User: The target is a YybH family protein from Bacilli.

Target sequence: MSNKYKNLDILEDYIMRINTHDFKQVNEILTKKSLFIFTDQICSTPNEIQNYFENAWIEIRDEVYAANEVRLLFEDNHTKVYTYIYEYSGYDCNDQYVKGKGKATNVFCKIDGSWKLVHEHLSSF

Starting binder: GAHGRSQSAREFRESLSPEQRKVYQRFLKKARKATRAGRETGNVKRARKRVRRARKKFRKLVKLLAQ

This is the structural model for those sequences.
Amino acid sequence: MSNKYKNLDILEDYIMRINTHDFKQVNEILTKKSLFIFTDQICSTPNEIQNYFENAWIEIRDEVYAANEVRLLFEDNHTKVYTYIYEYSGYDCNDQYVKGKGKATNVFCKIDGSWKLVHEHLSSF
Amino acid sequence: GAHGRSQSAREFRESLSPEQRKVYQRFLKKARKATRAGRETGNVKRARKRVRRARKKFRKLVKLLAQ
């Protein structure tokens, strides 16, 4: 598992983990203090974060999530800050194909030799 | 709820009455439990079937509550 992710940038790794639709994969790069500010909810506990991701995959079936117009705003040996336009597509609860987009900021920190997502902030256009 | 990134899911939730939202949240909870159990046991096909049945029941209840 770790070997197939060695050469990926941490944002690309995160997007790939999201697209597994398996929270265990996303959880591997989170910390107990990771904070998500979604457009409709702040998730500050592991349980809240897990429920939010899993609900999203249930509400939009076969979701494909992508990051476009990526900007690396800051980088040093311990920190990477990205902004991007997120895009998703999939099938809603009425089985209709839907697409959408928004804005994202991600903060990654290197903790004990591993890159972790410590913060995500999403906003609408 | 859904990711804030899914405007369609958010608009759907916001269109529901308080009673319909309770039914929706119960569906989401049941679907999460079924999916987690499927991954833990390897019974992914059974989990998908459980989620599909729960979704059908949720759709019926929301329609009944709209009358």

Model: Every structure and binding effect discussed here is computed, and none is measured.

User: What does G4R do in the binder's N-terminal loop?

Model: Predicted affinity is essentially unchanged, so the starting design remains the baseline. Gly4 only grazes the target's Phe38, Tyr52 and Tyr86. Arginine lies against Tyr52, makes a backbone hydrogen bond to it and forms a salt bridge with the target's Glu59, yet these additions bring no evident benefit.

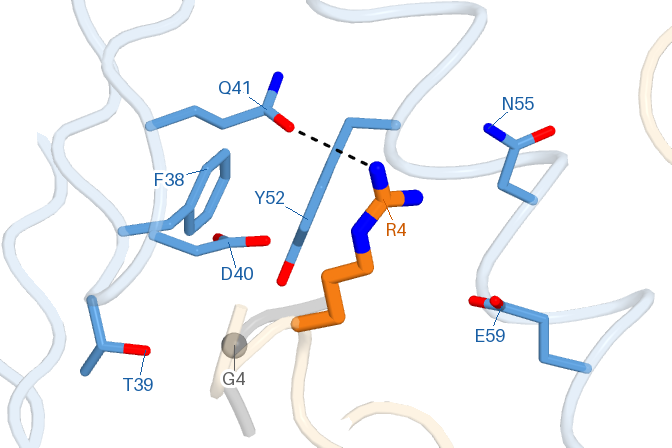
G4R near the target's Tyr52 and Glu59, with the old side chain gray, the new one orange and target residues blue. Only one of the repeated predictions is pictured each time, with dashes for its possible hydrogen bonds; a bond that most other predictions lack is treated as absent in the text.

User: What about K30Y in helix 2 with R46K in helix 3?

Model: The pair comes out far behind in the prediction and is dropped. Neither binder position has a lasting contact with the target beforehand, so lost contacts cannot explain why the variant has no reliable placement.

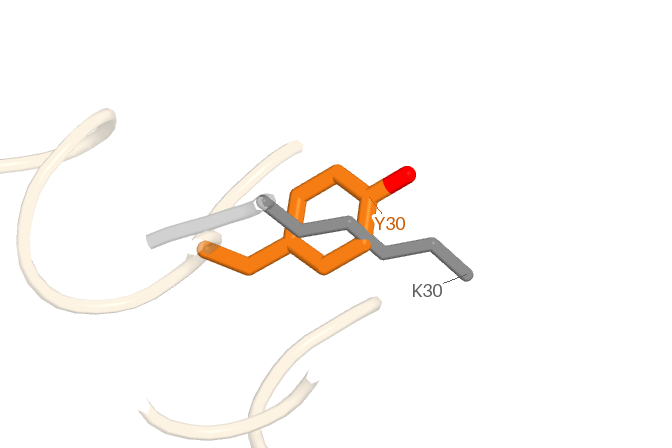
K30Y overlaid on the baseline pose, with no target residue near enough to draw.

User: How does L28W fare in helix 2?

Model: It is expected to hurt badly, and leucine stays. Tryptophan touches the same target residues, Asn55, Ile58 and Glu59, but the binder's nearby Tyr24 loses its hydrogen bond and packing with Glu59. The larger ring may crowd a spot that leucine fits well.

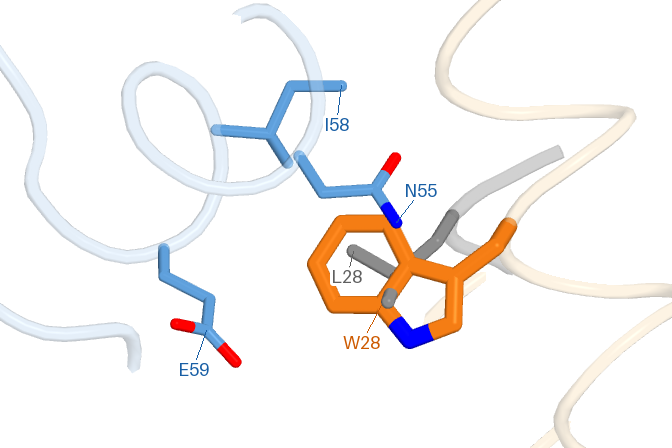
L28W beside the target's Asn55, Ile58 and Glu59.

User: The next step combines S8E in helix 1 and R32N in helix 2.

Model: Predicted affinity is lower, so neither is kept. Glu8 gives up serine's contact with the target's Val98. The short Asn32 still reaches the target's Glu54 and Asn55, but loses Asn51 and Ile58. One turn along, the binder's Arg36 also loses its packing and hydrogen bond. Either mutation could be responsible.

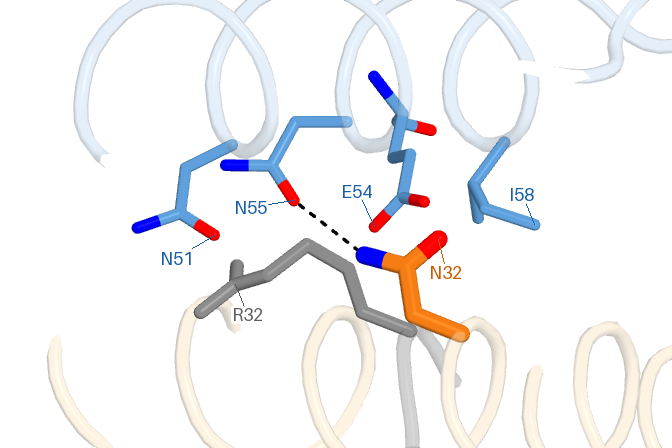
R32N facing the target's Asn51, Glu54, Asn55 and Ile58.

User: And R32F with R36P, both in helix 2?

Model: This is expected to be a much weaker binder and is set aside. The original arginines hydrogen-bond to the target's Asn51, and Arg36 pairs with its Glu54, whereas the variant cannot be placed with confidence. Neither replacement offers that chemistry, and proline may also disrupt the helix.

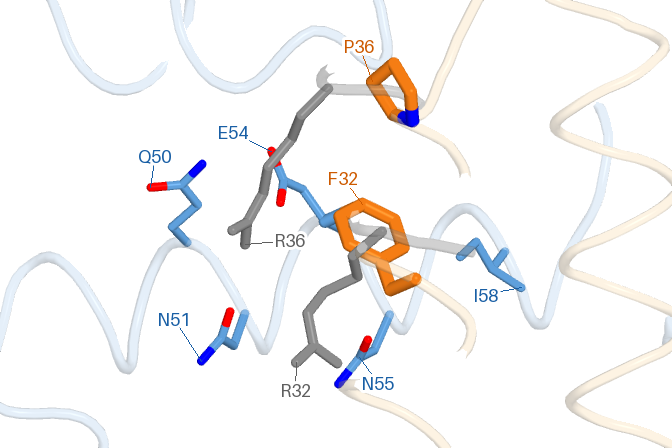
R32F and R36P with the target's Gln50, Asn51, Glu54, Asn55 and Ile58.

User: Suppose S6Y in the loop accompanies Y24F in helix 2.

Model: The combination falls far behind in the prediction, leaving the baseline as it is. Ser6 normally sits against the target's Tyr88, and Tyr24 hydrogen-bonds to the target's Glu59. Phenylalanine lacks the hydroxyl for that bond, and tyrosine adds bulk to the loop, but no dependable pose emerges to show which matters.

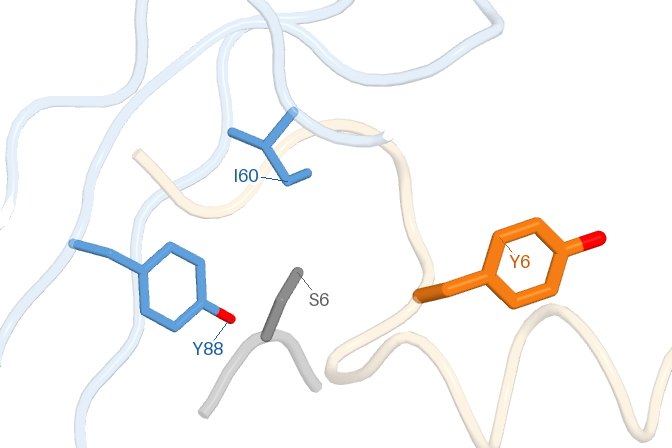
S6Y overlaid on the baseline pose, near the target's Ile60 and Tyr88.

User: What happens with T35R in helix 2?

Model: Predicted affinity is higher, and this becomes the baseline. Threonine makes no consistent contact with the target. Arginine lays its long chain against the target's Trp57 and Ile58 and hydrogen-bonds to the backbone of His21. The gain probably comes from that reach, with a nonpolar stem for the hydrophobic patch and a polar tip for the backbone beyond.

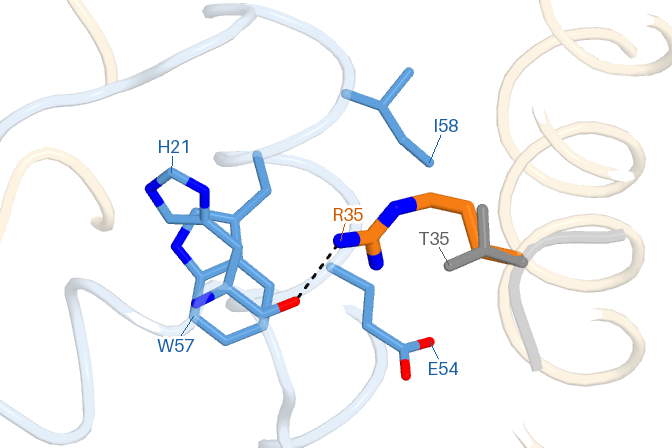
T35R with the target's His21, Trp57 and Ile58.

User: How about F27E and A31S on the same helix?

Model: Together they are expected to hurt greatly and are discarded. Both original residues rest against the target's Ile58. Ser31 keeps that contact, but Glu27 no longer engages the target. A charged group is plausibly a poor substitute for a ring beside isoleucine, although the serine may contribute too.

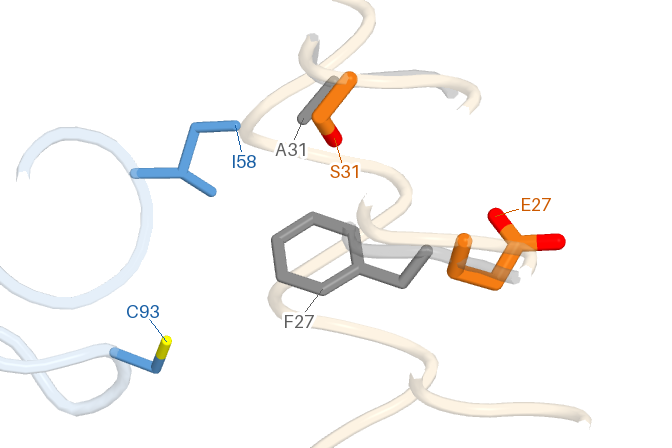
F27E and A31S near the target's Ile58 and Cys93.

User: Does R32M alone make a difference?

Model: It comes out about level in the prediction, so Arg32 stays. Methionine still lies along the target's Asn51 and Glu54, but gives up the hydrogen bonds to Asn51 and Asn55 and the contact with Ile58. Elsewhere, the binder's Ser8 gains hydrogen bonding to the target's Tyr88. A long, flexible chain may matter more at position 32 than charge.

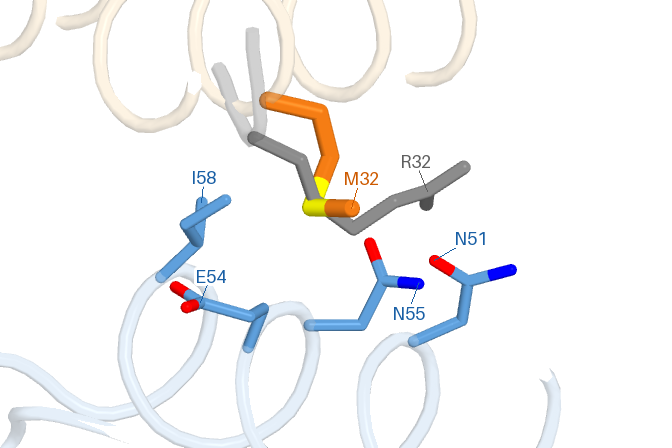
R32M beside the target's Asn51, Glu54, Asn55 and Ile58.

User: What of G1D at the N-terminus with F27L in helix 2?

Model: Predicted affinity is much lower, and both are rejected. In the baseline, Gly1 makes backbone hydrogen bonds to the target's Tyr65 and Glu120, while Phe27 covers the target's Ile58. Aspartate might be repelled by Glu120, and leucine might cover less surface, but the variant's position is too uncertain to tell.

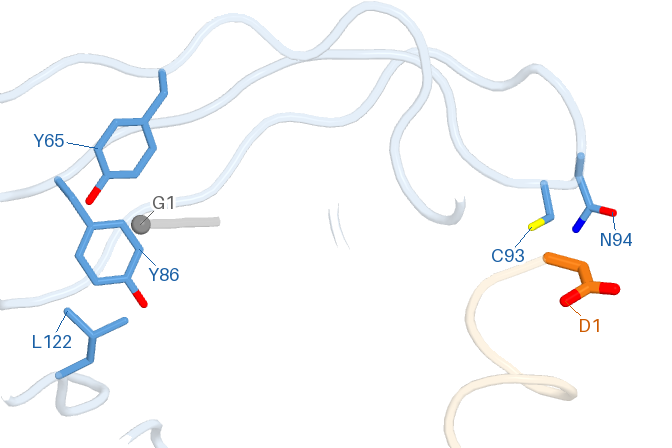
G1D overlaid on the baseline pose, with the target's Tyr65, Tyr86 and Leu122.

User: This step pairs G4M in the loop with R39K in helix 2.

Model: The pair comes out ahead in the prediction and joins T35R in the baseline. Position 4 trades a backbone hydrogen bond with the target's Thr39 for one with Tyr86. Lys39 still touches the target's Asp22, but without arginine's salt bridge or its bond to the His21 backbone.

The binder also settles differently. Its Arg5 and Ser8 gain backbone hydrogen bonds to the target's Tyr86 and Tyr88, respectively, while its Gly1 lets go. This reseating may explain the gain, though neither mutation can be credited alone.

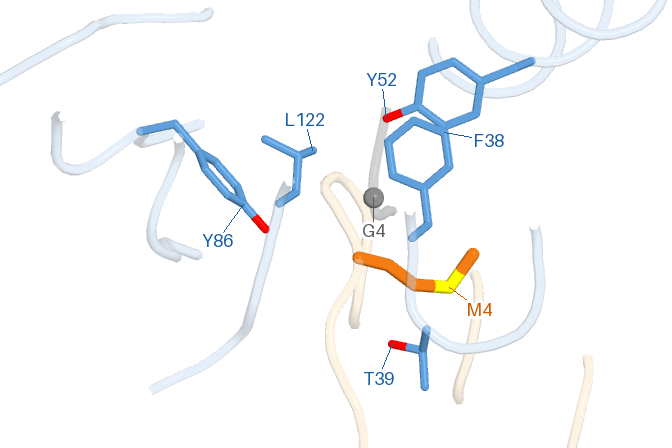
G4M near the target's Phe38, Thr39, Tyr52 and Tyr86.

User: What do L28I and R32H do in helix 2?

Model: They are expected to give a weaker binder and are not adopted. Ile28 keeps the target's Glu59 but loses Asn55 and Ile58, perhaps because it branches closer to the backbone. His32 retains arginine's target partners except Asn51. As in the variant with Asn32, the binder's Arg36 loses packing and its hydrogen bond to that same Asn51.

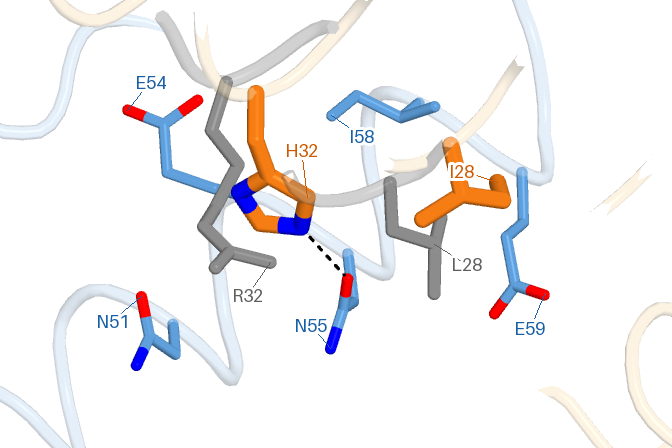
L28I and R32H facing the target's Asn51, Glu54, Asn55, Ile58 and Glu59.

User: And S6R in the loop with R35Q in helix 2?

Model: Predicted affinity is far lower, so the baseline holds. Where serine makes only glancing contact, Arg6 nestles among the target's Ala56, Ile60, Tyr65 and Tyr88 and pairs with Glu63, while the binder's Arg5 loses that salt bridge. Gln35 merely brushes the target's Ile58, giving up Trp57 and His21. This undoes much of what T35R adds and is a likely cause, though Arg6 may share the blame.

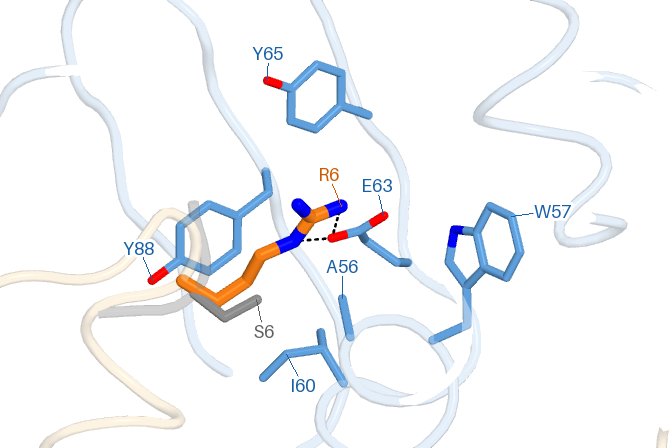
S6R among the target's Ala56, Ile60, Glu63, Tyr65 and Tyr88.

User: How does Q7I in helix 1 go with L28Y in helix 2?

Model: They are expected to hurt severely, and neither is carried forward. Gln7 makes a backbone hydrogen bond to the target's Tyr88, and Leu28 fits against the target's Asn55, Ile58 and Glu59. The variant yields no trustworthy arrangement. Crowding by tyrosine would agree with L28W, but Ile7 cannot be ruled out.

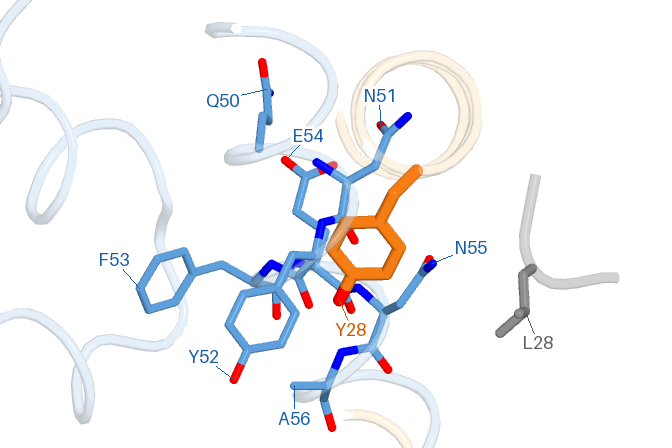
L28Y overlaid on the baseline pose, near the target's Asn51, Glu54 and Asn55.

User: What about R5K in the loop and R32Q in helix 2?

Model: This variant comes out behind in the prediction and is not kept. Lys5 preserves the backbone bond to the target's Tyr86 and contact with Tyr65 and Leu122, but loses the Glu63 salt bridge and the packing against Tyr52 and Tyr86. Arginine's flat tip may suit those rings better. Gln32 retains only a hydrogen bond to the target's Asn51, so both sites give something up.

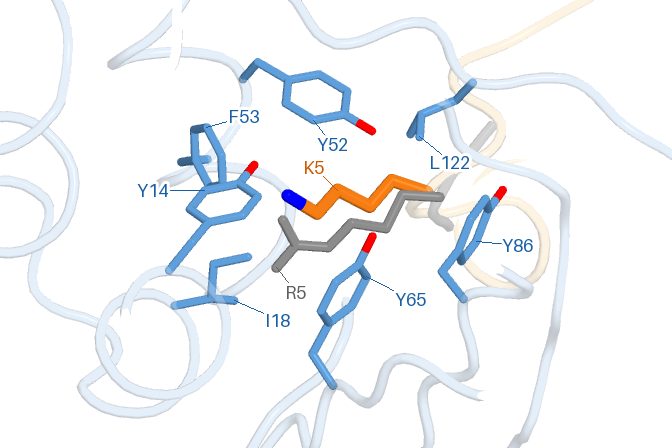
R5K among the target's Tyr52, Tyr65, Tyr86 and Leu122.

User: Now take A9K in helix 1 with R36L in helix 2.

Model: A much weaker binder is expected, and the pair is dropped. Lys9 keeps alanine's contact with the target's Glu59, adding Ala56 and a hydrogen bond to Tyr52. Leu36 loses the target's Gln50, Asn51 and Glu54, a polar patch it probably suits poorly. The binder also moves, and its Arg5 loses several contacts, so the cause could lie with either mutation.

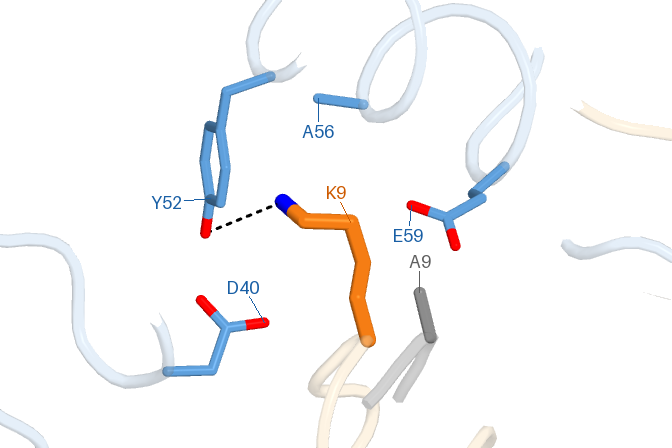
A9K beside the target's Tyr52, Ala56 and Glu59.

User: What is the effect of H3N in the loop?

Model: Predicted affinity hardly changes, and His3 stays. Histidine leans on the target's Phe38 and Thr39, whereas asparagine only skims Tyr52. The histidine contacts therefore appear dispensable.

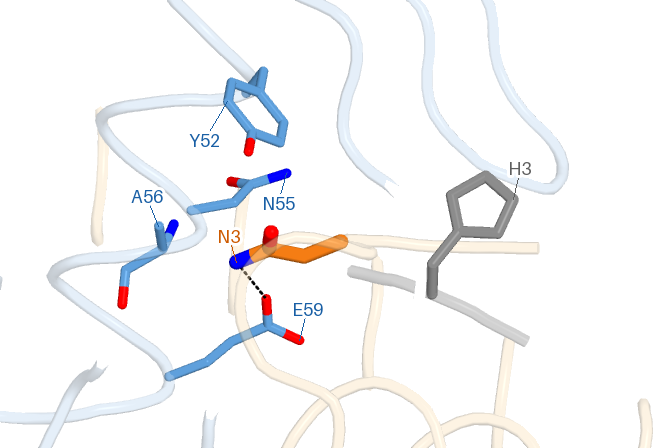
H3N with the earlier binder overlaid on the new pose, near the target's Tyr52, Asn55, Ala56 and Glu59.

User: And Y24H in helix 2?

Model: It is expected neither to help nor to hurt, so tyrosine remains. Histidine loses the packing against the target's Glu59 but keeps the hydrogen bond. That suggests a donor matters more here than ring size, consistent with the setback when Y24F accompanies S6Y.

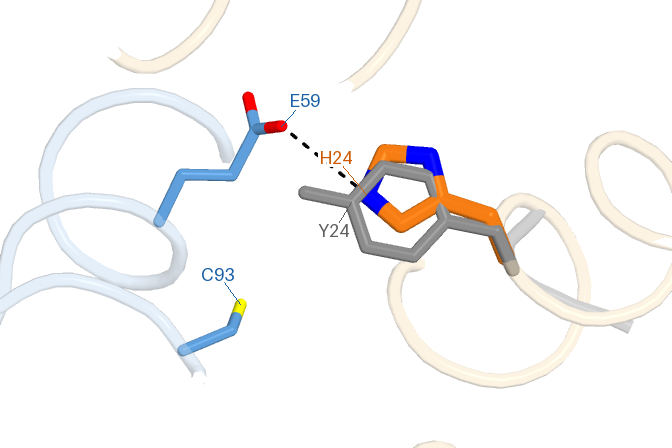
Y24H near the target's Glu59 and Cys93.

User: How does F27V turn out, also in helix 2?

Model: It lands far behind in the prediction and is rejected. Valine no longer reaches the target's Ile58. The binder changes position, and its Arg5 and Ser8 lose their backbone bonds to the target's Tyr86 and Tyr88. This single mutation suggests that hydrophobicity alone is insufficient and that the large ring helps seat the binder, in line with the Glu27 and Leu27 variants.

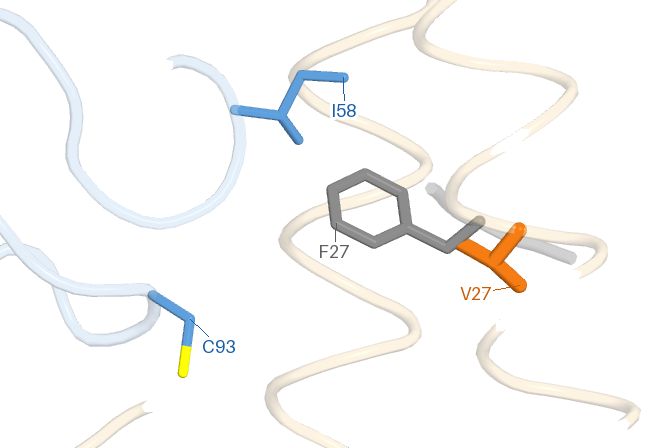
F27V near the target's Ile58 and Cys93.

User: Which design is best overall, and what does this target want?

Model: The best carries G4M, T35R and R39K. Its predicted affinity is much higher than the starting design's, and its interface is modelled with confidence.

Final binder: GAHMRSQSAREFRESLSPEQRKVYQRFLKKARKARRAGKETGNVKRARKRVRRARKKFRKLVKLLAQ

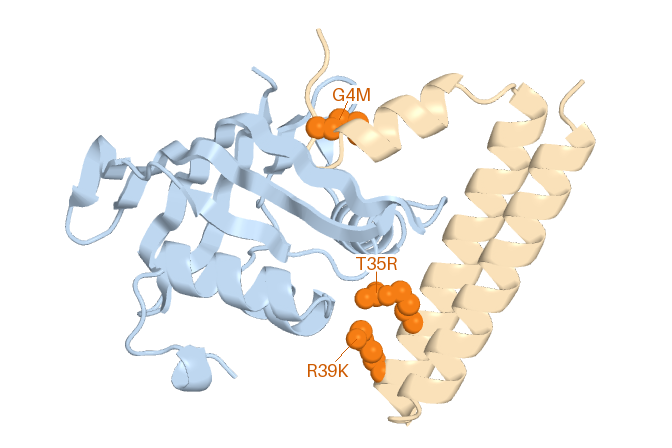
The whole final complex, with the target pale blue, the binder pale orange and the side chains that differ from the start as orange spheres.

The predictions favor a binder whose helix 2 surrounds the target's Ile58 with a large ring at Phe27, a medium aliphatic chain at Leu28 and the small Ala31. The binder's Arg35 extends this patch to the target's Trp57 and His21 backbone, and is the only mutation predicted to help on its own.

Around that core, they favor a hydrogen-bond donor at binder position 24 for the target's Glu59, a long flexible chain such as arginine or methionine at 32, and arginine at 36 for the target's Asn51 and Glu54. Near the N-terminus, the favored arrangement has backbone bonds to the target's Tyr86 and Tyr88, with the binder's Arg5 among the tyrosines and paired with the target's Glu63. The binder's Arg13, Arg55 and Arg59 also make contacts, but are not tested.

The predictions argue most clearly against shrinking the binder's Phe27 or enlarging its Leu28. With less certainty, because the mutations come in pairs, they also disfavor replacing its Arg5, Arg35 or Arg36, shorter polar residues at 32 and bulk at 6. Extra contacts alone do not guarantee higher predicted affinity.